The binder, a nanobody, covers a surface of a DUF5666 domain-containing protein from Xanthomonadaceae made up of a short helix, nearby loops and a neighbouring patch of strands.

Target sequence: MALAVAGCATTAGAPLAAGAQAAVEGTVVSVDTQPWTYDGHAVVEIDTRGHGRMAVHLPARWNLCKAPPVEVEALAVGMPVRAVGTVGAEGEMMVCESETHRLVPVD

Starting nanobody: EVQLVESGGGLVQPGRSLTLSCAASGFTVSDYTNGWYRQAPGKQRELVAAIRDDRTIYADSVKGRFTISRDNAKNSIYLQMNSLRPEDTALYYCAAKTVGFEITLYWGQGTQVTVSS

Here is the predicted structure of the unmutated complex.
């Protein structure tokens, strides 16, 4: 009988497919705006609900992203946020290629 | 193998124009963000202009005078430089930057532009 607890082991979401757009919610773990000079990205790490830790890349302006600018200075560790972007390999997301991509606080 | 080859630099008088060209091989320019950077003696390398698809960005010091363009059929990037000033004197580099999670910035060897009476 429903010791169906076995089904409950699926609380983590399905793996996100590389190259796909996804929306995730989570809590900011770190905000790093300094790797820019060589890498050209600010990186915000979040602990997501269901997808583990995710590094959200915010490319520098010379990448001419379609996404609106992210107000990185308004983000703080511990803040709940929502990210929409293109998923890369293990644990990474890019906010750049669509006008719908974003990284914003949630109320 | 990736290669960027600049040409078109030279010595010109203030107020004149030059067109810089950058021929790319080993990759398709339309898959990258492409740009021109310059480095004057004793100064840090700075972005002059960049282009991606139909979008461009320019340094404030050149806006209105310089135009970046791209010809995908020739796999080439250009910089039209009008109303040249002595402060535009620099070594000009063509660059291509990957748009993925791994950041790689490819450089040419540079072409010298000297603006002097």
């Amino acid at each position: 009988m429903a010791l169906a607890v076995a089904g409950c082991a699926t609380t983590a979401g399905a793996p996100l497919a590389a190259g796909a757009q996804a929306a995730v919610e989570g809590t900011v773990v770190s905000v790093d705006t300094q790797p820019w000079t060589y890498d050209g990205h600010a990186v915000v790490e979040i602990d997501t609900r269901g997808h583990g830790r995710m590094a959200v890349h915010l490319p520098a302006r010379w990448n001419l992203c379609k996404a609106p600018p992210v107000e990185v200075e308004a983000l703080a560790v511990g803040m709940p946020v929502r990210a929409v972007g293109t998923v890369g390999a293990e644990g990474e997301m890019m906010v750049c290629e669509s006008e719908t991509h974003r990284l914003v606080p949630v109320d | 193998e990736v290669q960027l080859v600049e040409s078109g630099g030279g010595l010109v008088q203030p107020g004149r124009s030059l067109t810089l060209s950058c021929a790319a091989s080993g990759f398709t320019v339309s898959d990258y963000t492409n740009g021109w950077y310059r480095q004057a003696p004793g100064k840090q390398r700075e972005l002059v202009a960049a282009i991606r698809d139909d979008r461009t960005i320019y340094a404030d010091s050149v806006k209105g005078r310089f135009t970046i363009s791209r010809d995908n059929a020739k796999n080439s990037i250009y910089l039209q430089m009008n109303s040249l000033r002595p402060e535009d004197t620099a070594l000009y580099y063509c660059a291509a930057k990957t748009v993925g999670f791994e950041i790689t910035l490819y450089w040419g060897q540079g072409t010298q532009v000297t603006v002097s009476s």

Numbering is sequential along each chain and follows no antibody scheme. At the start, the binder's L47, R52, R55, I57 and K97 gather around target residues R61 to L64, the helix and its exit. In the binder's CDR3 loop, F101 lies against the strand patch and I103 meets target H41.

All structures and effects on binding here are computed, not measured. Each step makes substitutions in the parent, the best design so far. Residues belong to the binder unless marked as the target's.

## Step 1: Positions 33 and 98

What do T33Q and T98H do to the starting design?

Result: They are predicted to stabilize the complex. T33 only grazes target W62 and N63, whereas the longer Q33 hydrogen-bonds to the W62 backbone. H98 makes no lasting contact, but K97 gains a salt bridge with target D39. Either new interaction may help, and both substitutions carry forward.

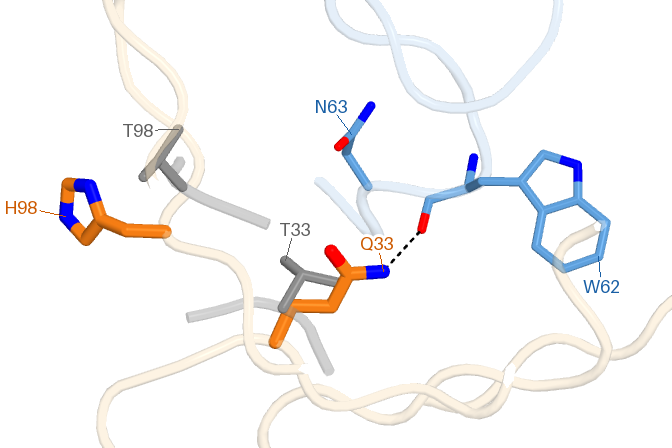
T33Q and T98H near target W62 and N63, with old side chains gray, new ones orange and target residues blue. Throughout, dashed lines are the polar contacts of just the one model drawn; the text follows the consensus of the predictions, so the two can differ.

## Step 2: Positions 58, 97, 101 and 103

How do Y58E, K97L, F101L and I103A fare?

Result: The set is predicted to destabilize the complex greatly, leaving no reliable binding pose. Leucine cannot reproduce the polar bonds from K97 to target D39 and N63, and at 101 it offers the strand patch less surface than phenylalanine. Either loss could matter.

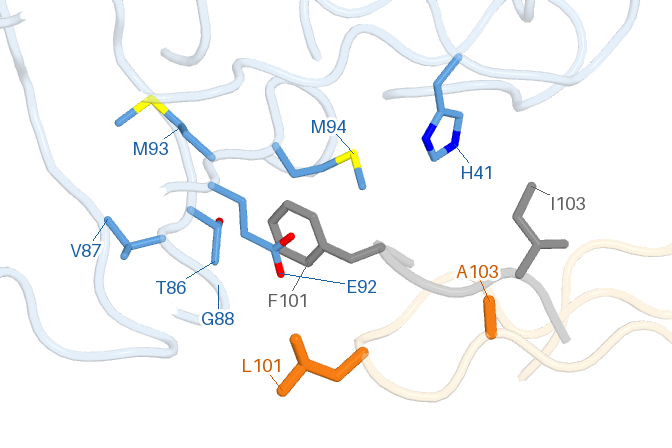
F101L and I103A laid onto the parent's pose, near target H41, V87 and M94.

## Step 3: Positions 50 and 51

What follows from A50Q with I51W?

Result: Strong destabilization is predicted, and the binder cannot be placed with confidence. In the parent, A50 brushes target W62 and L64, and I51 brushes L64. Larger side chains may crowd the helix or distort CDR2.

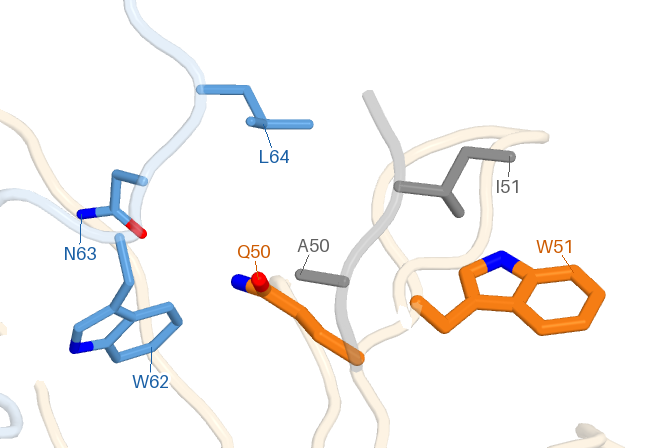
A50Q and I51W beside target W62, N63 and L64.

## Step 4: Positions 58 and 101

How does the complex respond to Y58G and F101P?

Result: It is predicted to be much less stable. Position 58 still just reaches target W62. F101 rests against target H57, V87, G88, E92, M93 and M94, while proline meets target G19 and T86 instead, and K97 loses its salt bridge. Removing the ring and constraining the backbone probably unseats CDR3, though glycine may also loosen CDR2.

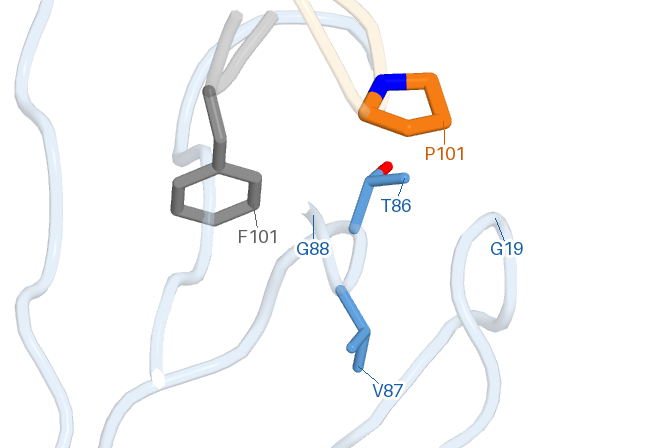
F101P near target G19, T86, V87 and G88, with the parent laid onto the new pose.

## Step 5: Positions 33 and 55

What is the effect of Q33V and R55L?

Result: The pair is predicted to destabilize the complex. Neither new side chain can form a hydrogen bond, so the bonds from Q33 to the target W62 backbone and from R55 to the target L64 backbone disappear. L55 still touches L64 and Y37 gains contact with target Y38, apparently too little to compensate.

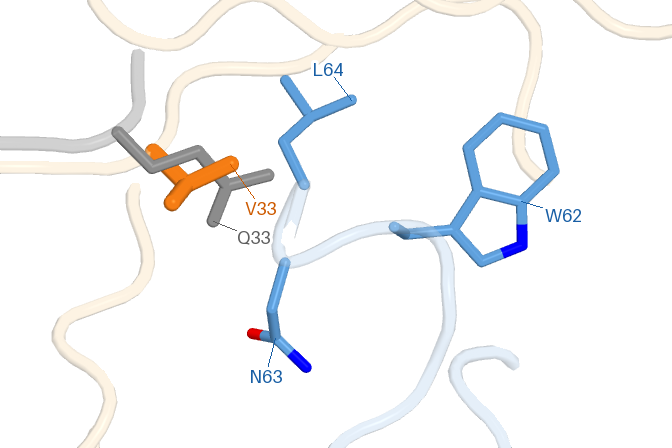
Q33V next to target W62, N63 and L64.

## Step 6: Positions 51 and 101

What happens with I51V and F101T?

Result: A large loss of stability is predicted, with no dependable pose. I51V trims a residue that hardly meets the target. The likelier cause is F101T, which replaces the broad ring on the strand patch with a small polar group.

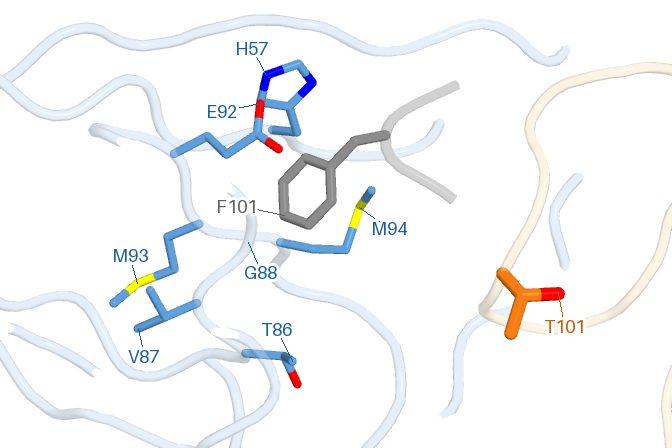
F101T overlaid on the parent's pose, among target H57, V87, E92 and M94.

## Step 7: Positions 50 and 99

How do A50L and V99S compare with the parent?

Result: They are predicted to destabilize the complex severely, and no convincing pose emerges. Serine may give up the packing of V99 against target P59 and N63, while leucine may be too bulky where alanine sits beside target W62 and L64.

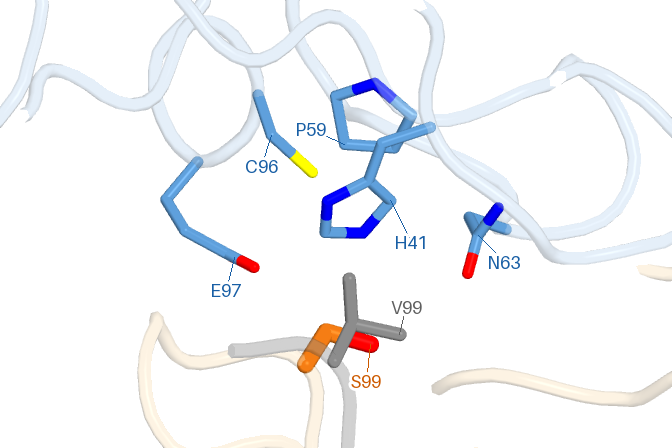
V99S near target H41, P59, N63 and E97.

## Step 8: Positions 57, 98, 102 and 105

What comes of combining I57L, H98T, E102R and L105Y?

Result: This combination is predicted to stabilize the complex and becomes the parent. L105 has no persistent contact, but Y105 lies against target D39 and hydrogen-bonds to it, a plausible source of the gain. L57 keeps the same target partners, R61, W62 and L64, while positions 98 and 102 remain unengaged. Elsewhere, Q33, A50 and R55 gain packing, V99 loses it, and K97 loses its salt bridge.

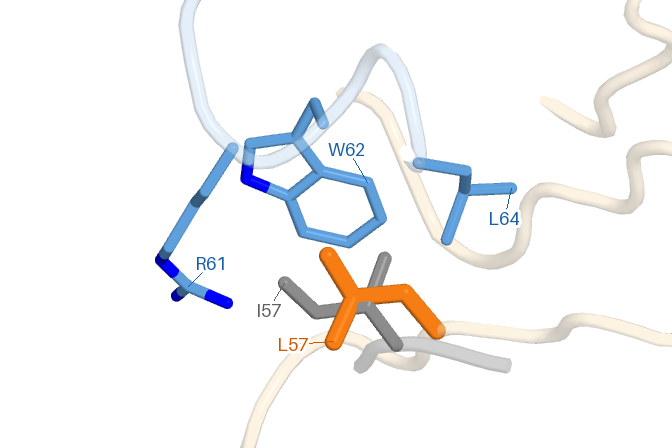
I57L against target R61, W62 and L64.

## Step 9: Positions 33 and 58

What do Q33H and Y58H bring?

Result: Predicted stability is about the same, so the parent stays. Histidine at 33 trades a hydrogen bond to the backbone of target W62 for one to that of N63, seemingly an even exchange. H58, like tyrosine, only skims W62.

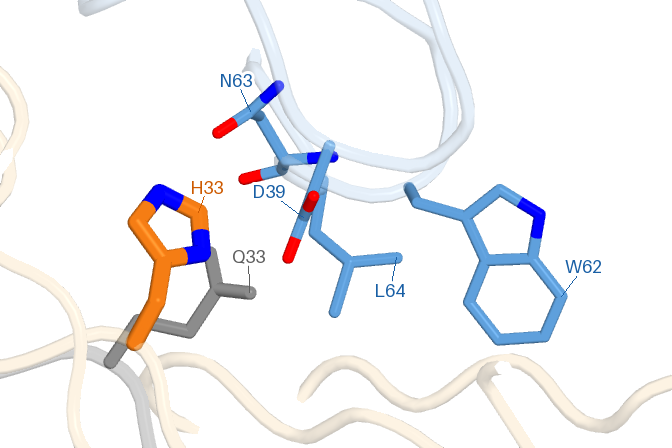
Q33H with target D39, W62, N63 and L64.

## Step 10: Positions 55, 57, 101 and 103

Where do R55W, L57W, F101K and I103Y lead?

Result: They are predicted to destabilize the complex sharply, and the pose becomes uncertain. All four replace contacting residues. The tryptophans may crowd target L64, tyrosine adds bulk by target H41, and lysine lacks a flat face for the strand patch. Their effects cannot be separated.

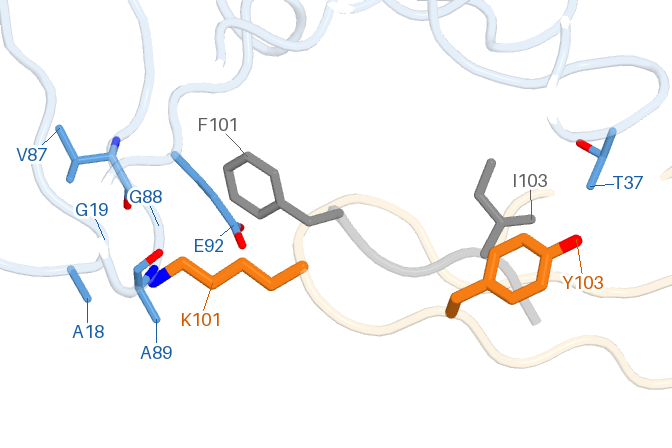
F101K and I103Y placed on the parent's pose, near target G19, T37, V87 and E92.

## Step 11: Positions 52 and 101

How does R52F with F101K perform?

Result: The modelled complex is greatly destabilized and has no trustworthy pose. Phenylalanine cannot supply the salt bridge from R52 to target E97 or its hydrogen bond to the target N63 backbone. With the ring at 101 also gone, two parts of the interface probably suffer at once.

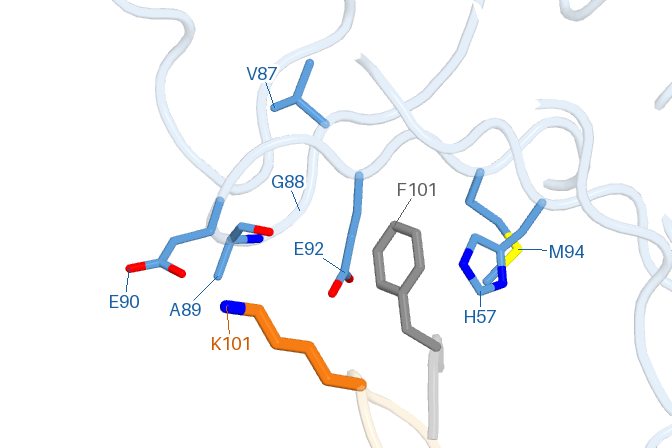
F101K superimposed on the parent's pose, by target H57, V87, E92 and M94.

## Step 12: Positions 33, 57, 99 and 102

What happens with Q33I, L57I, V99I and R102E?

Result: Computed stability is essentially unchanged, and the parent is kept. I33 loses the hydrogen bond to target W62 but still rests on N63, suggesting that bond is dispensable. The other three positions keep much the same relation to the target, although A59 loses contact with W62.

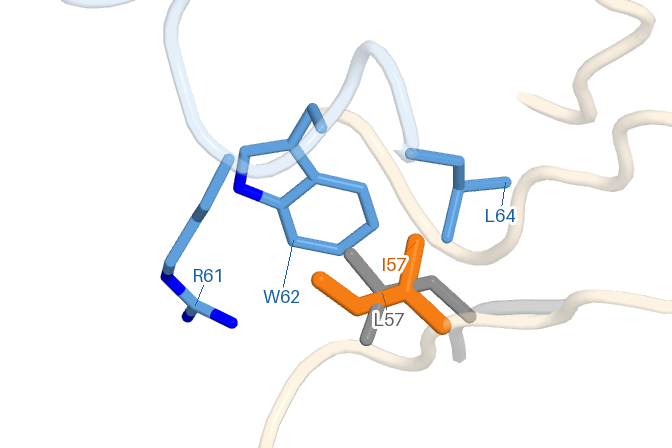
L57I beside target R61, W62 and L64.

## Step 13: Positions 52 and 97

How do R52Y and K97H affect the complex?

Result: They are predicted to destabilize it greatly. Y52 keeps contact with target L64 but loses arginine's bonds to target E97 and the N63 backbone. H97 still hydrogen-bonds to N63 but leaves target D39. Removing positive charge near two acidic residues is a likely cost, which new contacts between Q33 and L64 do not offset.

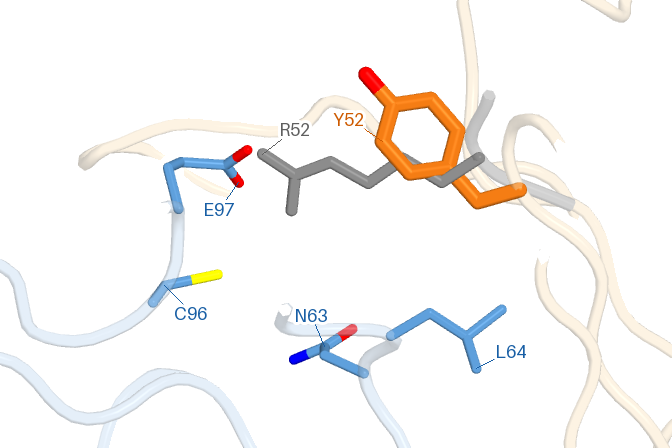
R52Y near target N63, L64, C96 and E97.

## Step 14: Positions 33 and 105

What if Q33T and Y105L restore two starting residues?

Result: Destabilization is predicted. T33 touches target N63 without bonding to W62, and L105 loses both the packing and the hydrogen bond with target D39. Since step 12 tolerates losing the W62 bond, the tyrosine may matter more, although threonine could carry its own cost.

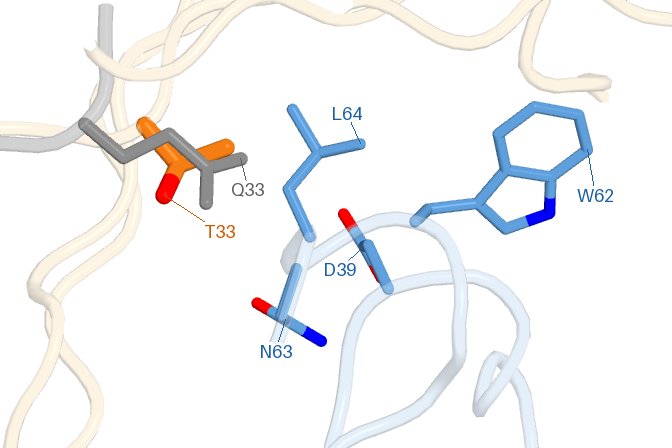
Q33T among target D39, W62, N63 and L64.

## Step 15: Positions 33 and 57

What does Q33T do when paired with L57F?

Result: Together they are predicted to destabilize the complex. L57 spans target R61, W62 and L64, whereas F57 retains only R61, suggesting that a rigid ring fits this surface less well. T33 again lacks glutamine's hydrogen bond and may contribute.

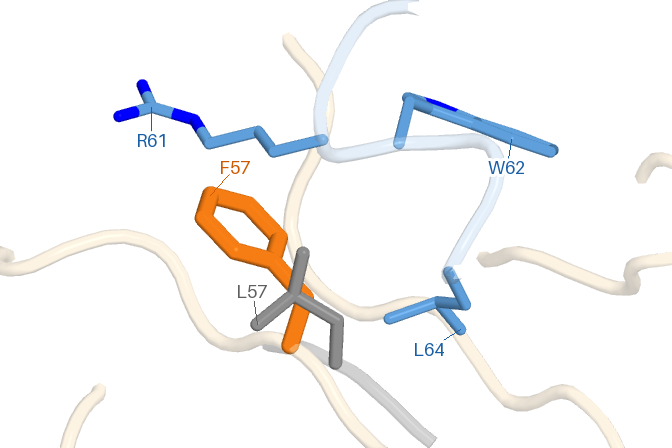
L57F alongside target R61, W62 and L64.

## Step 16: Positions 33 and 99

How do Q33I and V99T fare?

Result: They are predicted to stabilize the complex, and both enter the parent. I33 stays against target N63 without the bond to W62, and position 99 exchanges a faint contact with target E97 for one with target M94. These contacts do not explain the gain.

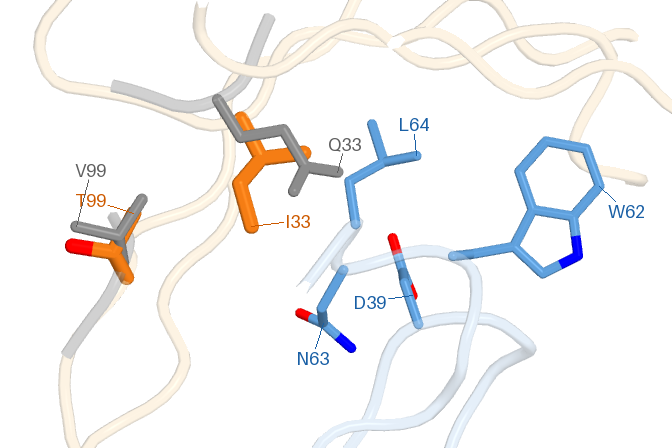
Q33I and V99T with target D39, W62, N63 and L64.

## Step 17: Positions 55 and 101

What follows from R55M and F101R?

Result: The prediction is a far less stable complex with no settled pose. In this parent, R55 bonds to the target L64 backbone and forms a salt bridge with target E97, and methionine can replace neither link. Arginine at 101 probably fits the strand patch poorly, despite the nearby negative charge of target E92.

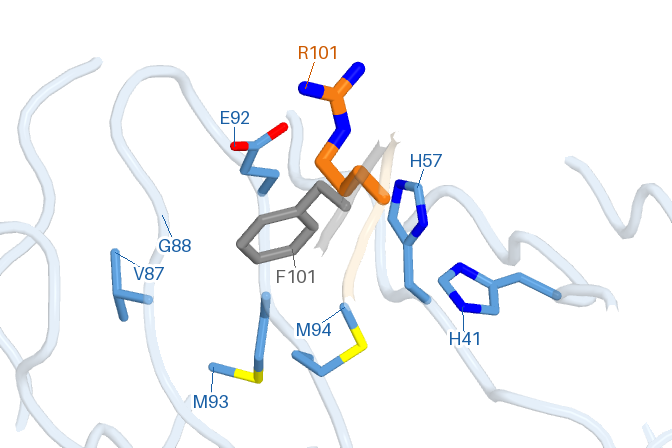
F101R laid onto the parent's pose, near target H57, E92, M93 and M94.

## Step 18: Positions 55 and 101 again

What about R55K and F101S?

Result: These are predicted to destabilize the complex strongly. K55 touches target L64 and bonds to the target C65 backbone, but loses the salt bridge. S101 meets target H57 and hydrogen-bonds to target E92, giving up target G88, M93 and M94. One polar bond seems a poor substitute for broad packing.

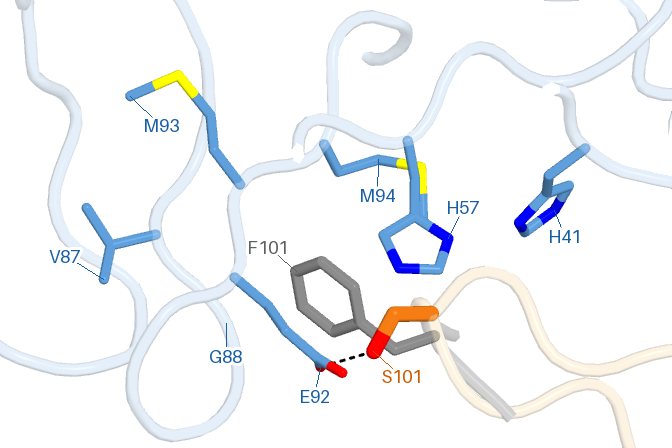
F101S among target H57, G88, E92, M93 and M94.

## The resulting design

The best design comes from step 16. It carries T33I, I57L, V99T, E102R and L105Y relative to the start, and its complex is predicted to be far more stable, with a confidently modelled interface.

Final nanobody: EVQLVESGGGLVQPGRSLTLSCAASGFTVSDYINGWYRQAPGKQRELVAAIRDDRTLYADSVKGRFTISRDNAKNSIYLQMNSLRPEDTALYYCAAKTTGFRITYYWGQGTQVTVSS

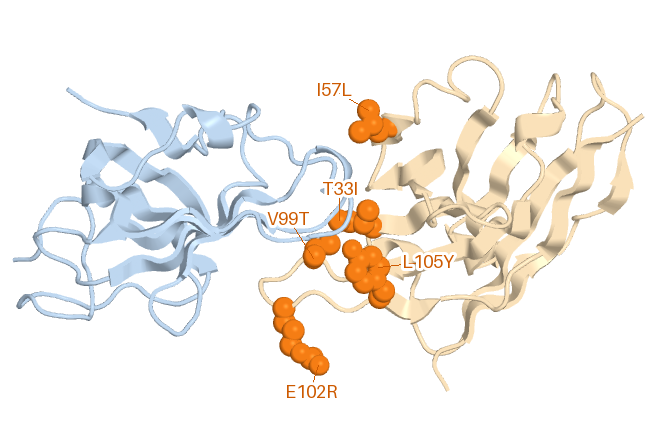
The final complex, with the target pale blue, the binder pale orange and side chains that differ from the start as orange spheres.

## What this target wants

Every step changes several residues, so preferences at single positions are inferences. On the strand patch, the predictions favor phenylalanine at 101, spread across target H57, G88, E92, M93 and M94. Every variant with leucine, proline, threonine, lysine, arginine or serine there is predicted to be much less stable.

Around the helix, they favor R52 and R55, which reach the target's N63 and L64 backbones and its acidic E97. Leucine or isoleucine suits position 57, while L47 and a small A50 sit against target W62. Position 33 accepts isoleucine, glutamine or histidine. Target D39 is served by hydrogen-bond donors, namely Y37, K97 and Y105, with I103 covering target G40 and H41.

The predictions argue against adding bulk at 50, 51 or 57, removing the positive side chains at 52, 55 or 97, and, most consistently, giving up the ring at 101.